# Nanobody variants against a PadR family regulator

The target is a bacterial DNA-binding transcriptional regulator of the PadR family.

Target sequence: MDGLGRFAEPSVLILTSLAGGPKHGYALIKDIEGLAGTVVGPGTLYAALSRLQKSRLIEALPEEERRRPYQITPTGVQALRTYLEQARQVSTVGLKRLTAFA

Starting nanobody (VHH), numbered sequentially along the chain: QLQLVESGGGLVQAGGSLRLSCTASGSSNYMGWFRQGPGKEREFVASINVGTGTKYYADSVKGRFTISRDNAKNTLYLQMNSLKSEDTAVYYCAALYWPRGGRVIIHWGKGTRVTVSS

Predicted structure:
Amino acid sequence: MDGLGRFAEPSVLILTSLAGGPKHGYALIKDIEGLAGTVVGPGTLYAALSRLQKSRLIEALPEEERRRPYQITPTGVQALRTYLEQARQVSTVGLKRLTAFA
Amino acid sequence: QLQLVESGGGLVQAGGSLRLSCTASGSSNYMGWFRQGPGKEREFVASINVGTGTKYYADSVKGRFTISRDNAKNTLYLQMNSLKSEDTAVYYCAALYWPRGGRVIIHWGKGTRVTVSS
């Protein structure tokens, strides 16, 4: 377990997963584990989903087989893209500085 | 390729009304209207979930604007009433969908200009 804690904020991970298509909560948890190696508990997941809905970054779709899928919105795609571009910038600088000390 | 063609923009006096149209050449999961005023970032106006018909509005337009869709014509509408000078912007239609491969795509129309004179 690294000392930096969780790789990324749950909202960013949820948006990243939903960029691949609509998903129910369980499918979101599984996809996030696969893409980031991060375990997100159901309580943390649904709190983040609630915040994302309030900000209009995602929308809930009609239930299917007693599960509610979520979908990213155009605003959510824009927010995620902005975040990821900034993260890439920081990562590039960070890795460069680590290479310079190698 | 999904094509979006907006129409209905123009010059109107404050207090007046306009109806914007956006005809899509294909299917999408989400359609909506955004606008960009002079020197500003593009902002959300209204949207409709294509499957459910659920509608969402920005606070600044609630009660004045109505979004609707004609499924037979594959056309999205924005009825704009009680127009104000701050509604002056280029209005863009947007659609969101997933092509094969699990990637999200947003398509934007070319925009239709709305000018509200006082």

All structures and binding outcomes here are computational predictions, and none has been measured.

## Contacts around target P74 and A19

The binder mutation L96Y scores below the starting design, which remains the reference. L96 rests against target T73 and P74, whereas the tyrosine variant cannot be placed on the target with confidence. The larger ring may not fit the space that leucine fills.

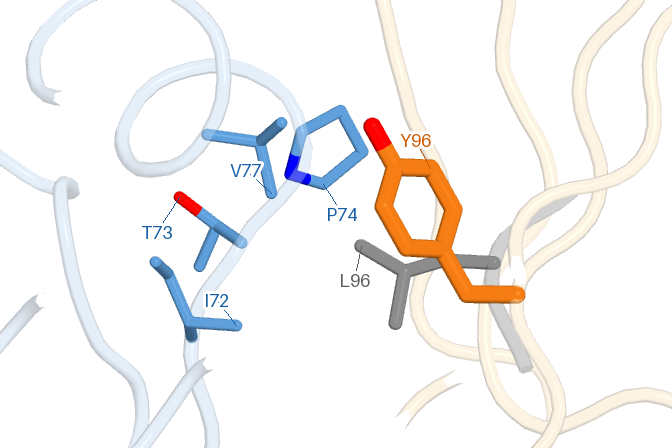
L96Y is shown near target T73, P74 and V77, with the old side chain in gray, the new one in orange and target residues in blue. Throughout, dashed lines are the polar contacts of just the one model drawn; some don't hold up in repeat predictions, and the text doesn't count them.

W98S is predicted to be harmful. The binder's tryptophan lies across target A19, G20, G21, P22, Q71 and I72 and hydrogen bonds to the A19 backbone. With serine the binding mode is uncertain, probably because so small a side chain cannot cover this surface.

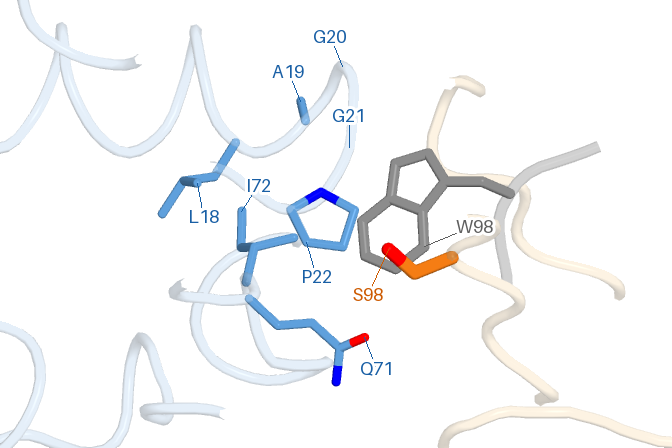
W98S is shown with target residues L18 to P22, Q71 and I72.

With V104I, the modelled interface deteriorates. Binder V104 forms a main-chain hydrogen bond with the backbone of target A19 and sits against A19 and V77. Isoleucine adds only one carbon, yet no reliable complex results, which suggests a closely fitted site.

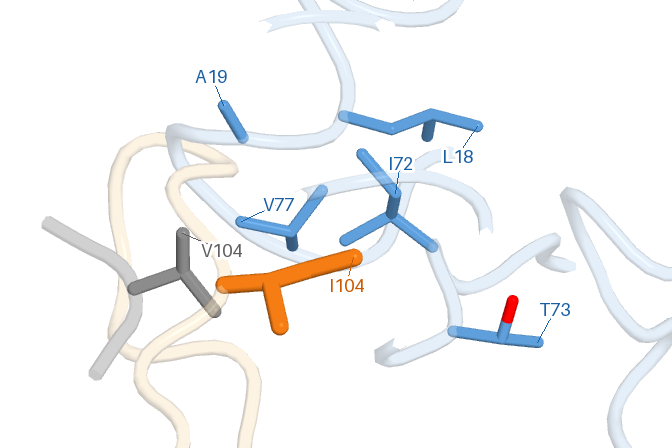
V104I is overlaid on the reference pose beside target A19 and V77.

## The R56 and E59 side of the target

Y56Q gives a large predicted gain and becomes the reference. The binder's tyrosine lies against target E59, while the glutamine contacts target R56. Binder Y30 trades its packing against E59 for a hydrogen bond and also reaches target Q71. Binder F44 shifts from target R56 to T75, and binder Y57 loses its backbone hydrogen bond to R56. Removing the bulky ring may let this whole side settle into a better arrangement.

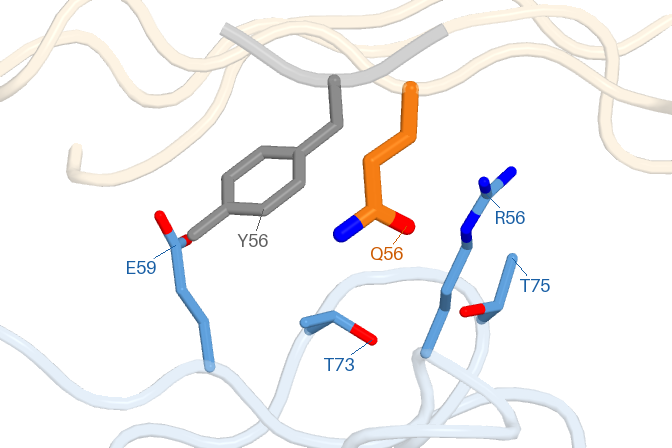
Y56Q is shown with target R56, E59 and T75.

On this new reference, Y30F produces a large predicted loss. Binder Y30 hydrogen bonds to target E59 and lies against Q71, T73 and P74. Phenylalanine lacks only the hydroxyl, but the variant has no dependable placement, so the bond to E59 appears important in this background.

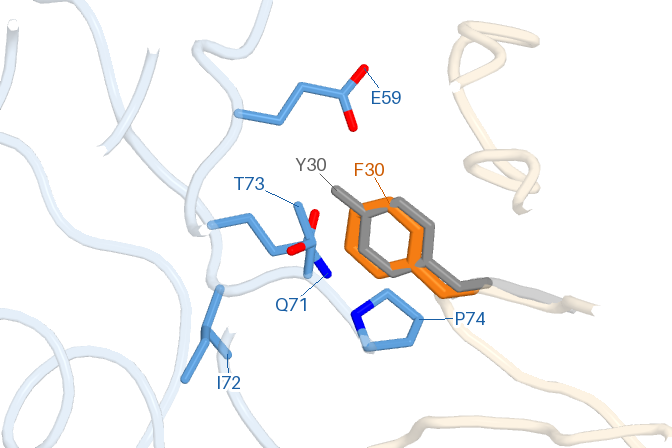
Y30F is shown with target E59, Q71, T73 and P74.

N49S scores above the reference and is carried forward. Both residues hydrogen bond to target E59, but serine does so without pressing against it. Binder T52 now packs against E59 in place of T54, binder Y30 adds a hydrogen bond to target Q71, and binder W98 gains contact with target P22. The smaller side chain plausibly leaves its neighbours more room while keeping the polar link.

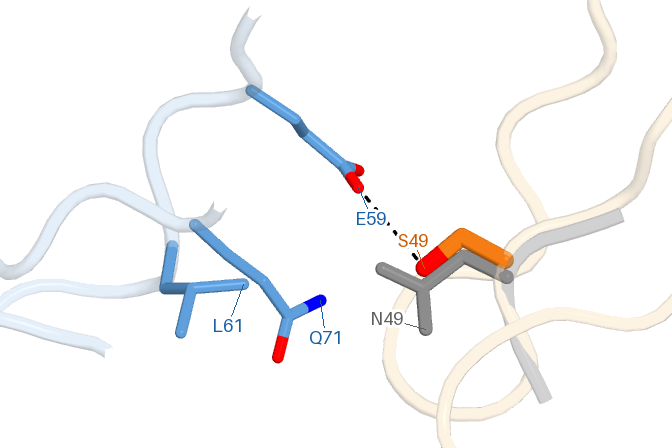
N49S is shown near target E59, L61 and Q71.

## The binder loop beside target A19 and G20

The modelled interface improves with R103N, which joins Y56Q+N49S in the reference. Arginine and asparagine both only graze target A19 and G20, so the contacts do not explain the gain.

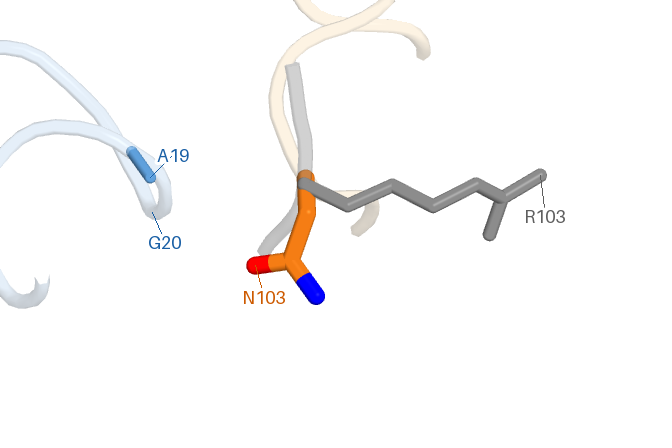
R103N is shown beside target A19 and G20.

V104L is less likely to bind, by the model. Leucine keeps the main-chain hydrogen bond to target A19 and the contact with V77, but no longer packs against A19. Elsewhere, binder Y30 gains contacts with target I72 and binder S47 with target P74, while binder F34 loses P74 and binder I106 loses V77. Together with V104I, this suggests that a side chain larger than valine disturbs the seating of the binder.

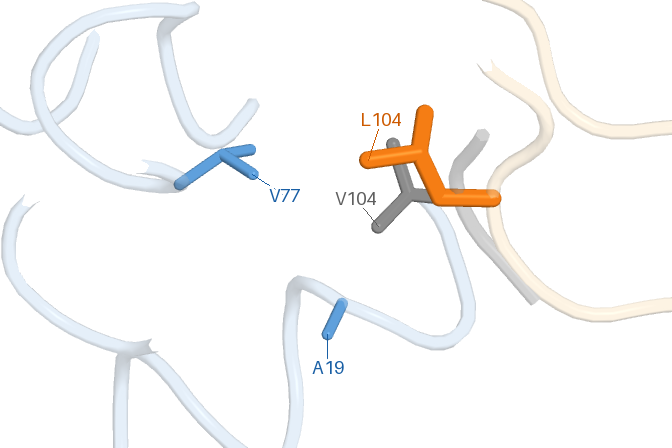
V104L is shown with target A19 and V77.

## Target E59, Q71 and their surroundings

S49L scores far below the reference. The binder's serine hydrogen bonds to target E59, and with leucine the model finds no convincing complex. A bulky nonpolar group cannot make that bond and would probably crowd the carboxylate.

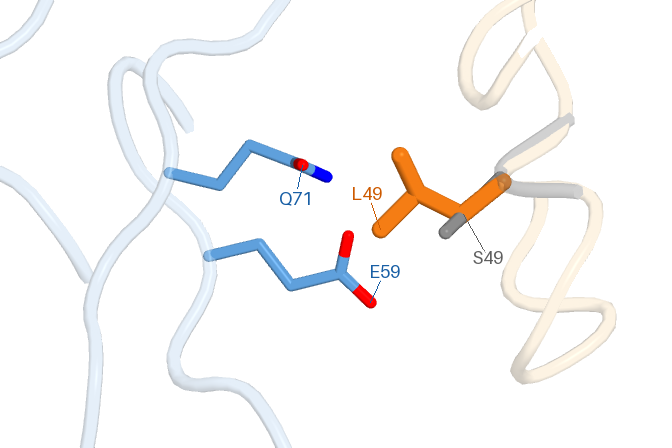
S49L is overlaid on the reference pose near target E59 and Q71.

T54P brings a predicted loss. Threonine hydrogen bonds to target E59, which proline hardly reaches. Binder T52 shifts its packing from E59 to target P62, binder Q56 loses a hydrogen bond to target T75, and binder K62 comes near the similarly charged target R56. Proline may reshape the loop as well as removing a hydrogen bond donor.

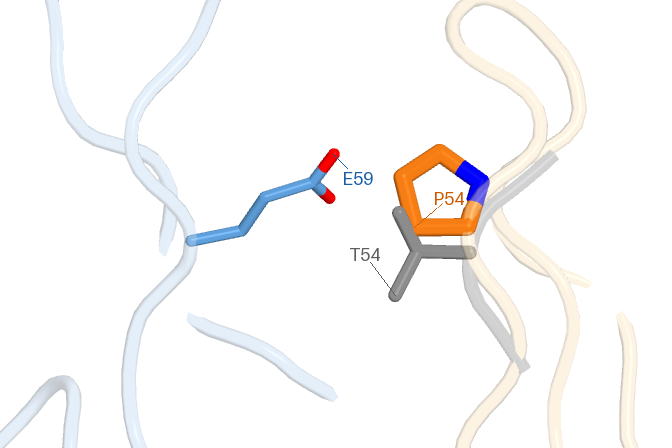
T54P is shown next to target E59.

W98R is predicted to be very harmful. Tryptophan's broad contact with target A19 to P22, Q71 and I72 gives way to an uncertain binding mode. Arginine is long and can donate hydrogen bonds, so this result and that of serine together point to a need for the flat, largely nonpolar indole ring.

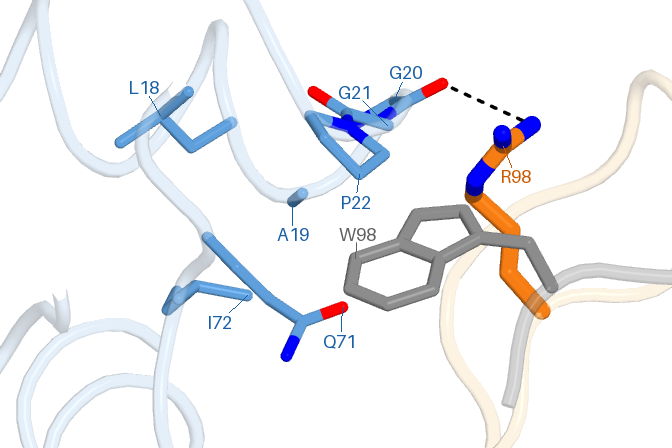
W98R is shown with target residues L18 to P22, Q71 and I72.

With Y30R, the modelled interface deteriorates sharply. In the reference, binder Y30 hydrogen bonds to target E59 and Q71 and rests on Q71, T73 and P74. Arginine could in principle pair with E59, but the variant is not reliably docked. Opposite charge seems a poor substitute for the ring.

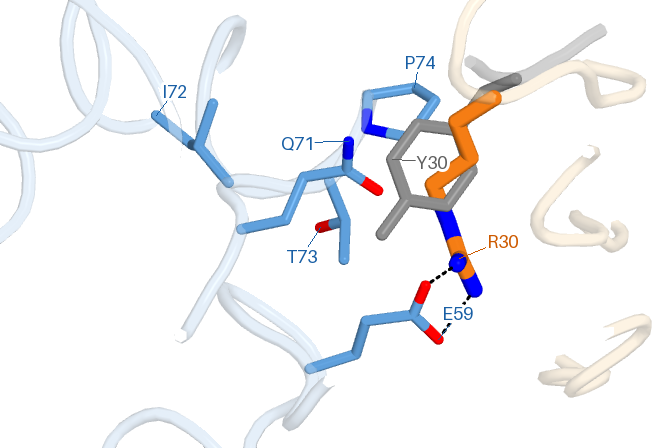
Y30R is shown near target E59, Q71, T73 and P74.

T54R scores about level with the reference and is not carried forward. In place of threonine's hydrogen bond to target E59, arginine lies against E59, forms a salt bridge with it and hydrogen bonds to the backbone of target A60. The cost of ordering and desolvating a long charged side chain may offset these contacts.

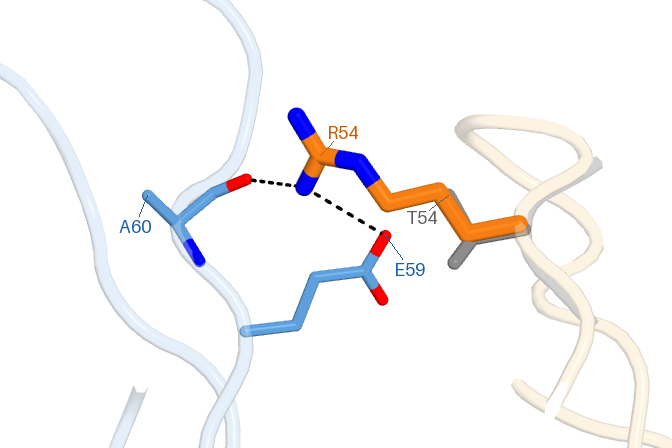
T54R is shown with target E59 and A60.

Y30F, now made on the Y56Q+N49S+R103N reference, is predicted to be harmless, though the reference keeps tyrosine. Phenylalanine sits against target E59, Q71, T73 and P74 without tyrosine's hydrogen bonds, and binder T54 also loses its bond to E59. The same mutation gives a large loss before N49S+R103N are present. These two may steady the interface enough for the ring alone to suffice, but no variant separates their roles in this tolerance.

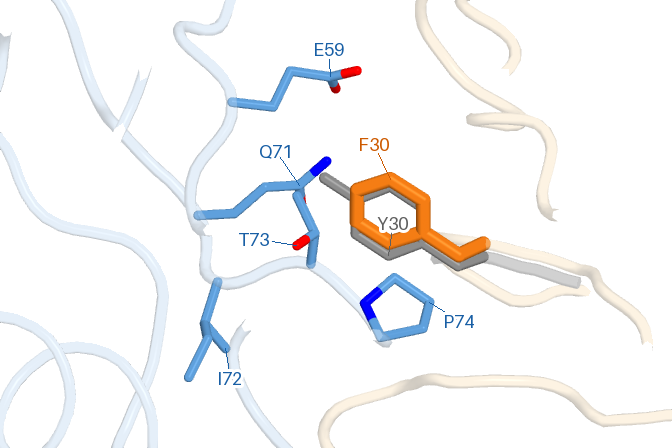
Y30F is shown beside target E59 and residues Q71 to P74.

Y30D is far less likely to bind, by the model. It removes the ring that covers target Q71, T73 and P74, and no trustworthy placement emerges. Aspartate would also bring a negative charge near target E59, which may add repulsion to the lost packing.

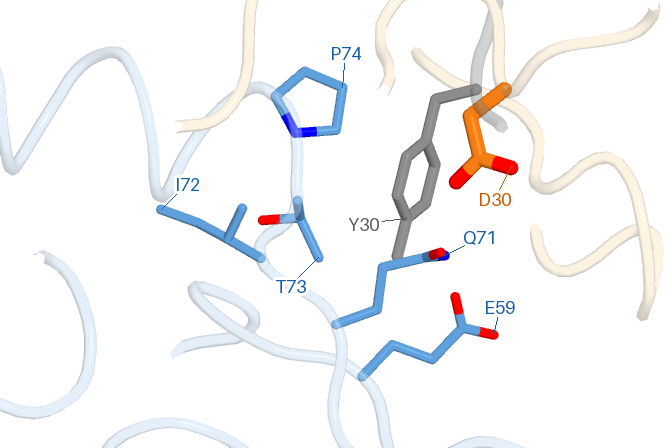
Y30D is overlaid on the reference pose with target E59, Q71, T73 and P74.

Y30N gives a large predicted loss. Asparagine is neutral and could in principle hydrogen bond to target E59 or Q71, as tyrosine does, yet the complex is poorly defined. Charge alone is therefore unlikely to explain the losses at this position.

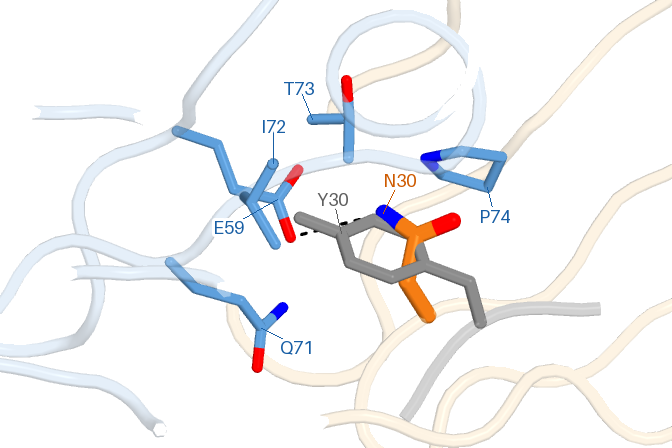
Y30N is shown with target E59 and residues Q71 to P74.

Y30L scores far below the reference. Leucine offers a nonpolar surface in place of the ring on target Q71, T73 and P74, but the model cannot settle on a binding mode. Of the replacements tried on this reference, only phenylalanine is tolerated, which implies that aromatic shape matters more than hydrophobicity alone.

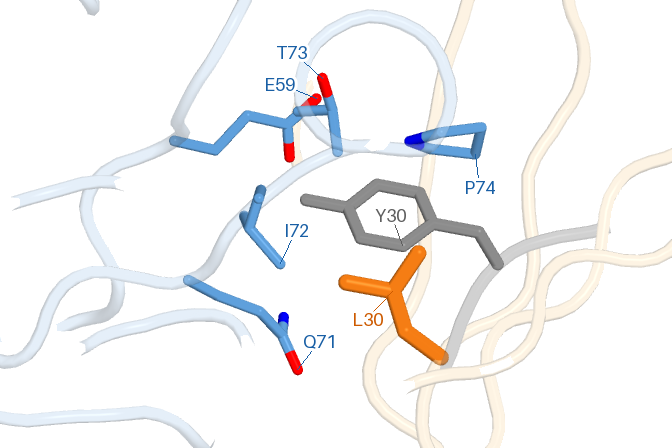
Y30L is shown near target E59, Q71, T73 and P74.

## The rim at target G20

N103H is predicted to be harmful, and the reference keeps asparagine. Both residues make only glancing contact with target A19 and G20. Binder G102 even gains a main-chain hydrogen bond with the G20 backbone, so the contacts leave this loss unexplained.

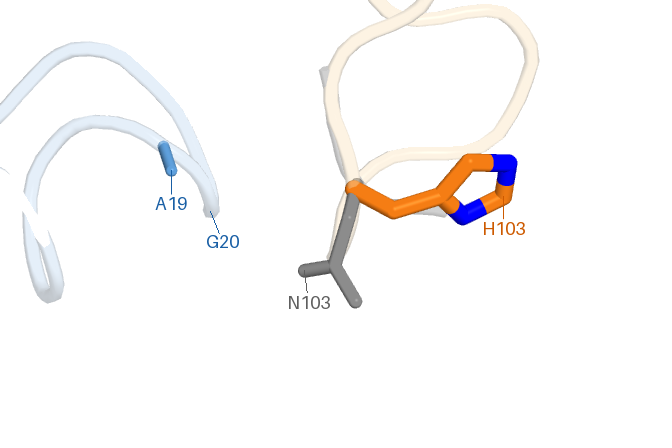
N103H is shown beside target A19 and G20.

## The interface as a whole

The best design overall is Y56Q+N49S+R103N. It scores far above the starting nanobody, and its interface is predicted with confidence.

Final sequence: QLQLVESGGGLVQAGGSLRLSCTASGSSNYMGWFRQGPGKEREFVASISVGTGTKQYADSVKGRFTISRDNAKNTLYLQMNSLKSEDTAVYYCAALYWPRGGNVIIHWGKGTRVTVSS

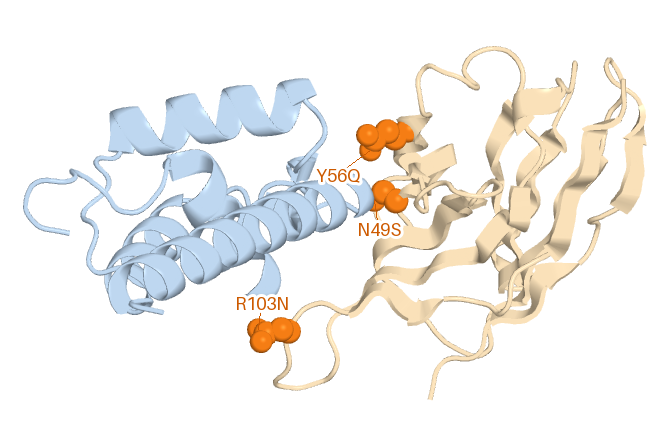
The final complex is shown with the target in pale blue, the binder in pale orange and the side chains of Y56Q+N49S+R103N as orange spheres.

The predictions favor a binder built around two aromatic residues. Tryptophan at position 98 covers target A19 to P22, Q71 and I72 and bonds to the A19 backbone. A ring at position 30 covers target Q71, T73 and P74. Tyrosine is the safer choice there, since phenylalanine is tolerated in only one of the two backgrounds tried.

Beside these, the model prefers closely fitted aliphatic side chains: binder L96 against target P74 and V77, and binder V104 against target A19 and V77. Around target E59 it favors small polar groups, with binder S49, T52 and T54 joining Y30 as hydrogen bond partners, although position 54 also accepts arginine. Glutamine at binder position 56, contacting target R56 and T75, is strongly preferred to tyrosine. Asparagine is preferred to arginine or histidine at position 103, for reasons the contacts do not reveal.

The predictions argue against non-aromatic residues at binder positions 30 and 98, larger side chains at 96 and 104, a bulky nonpolar residue at 49, and proline at 54.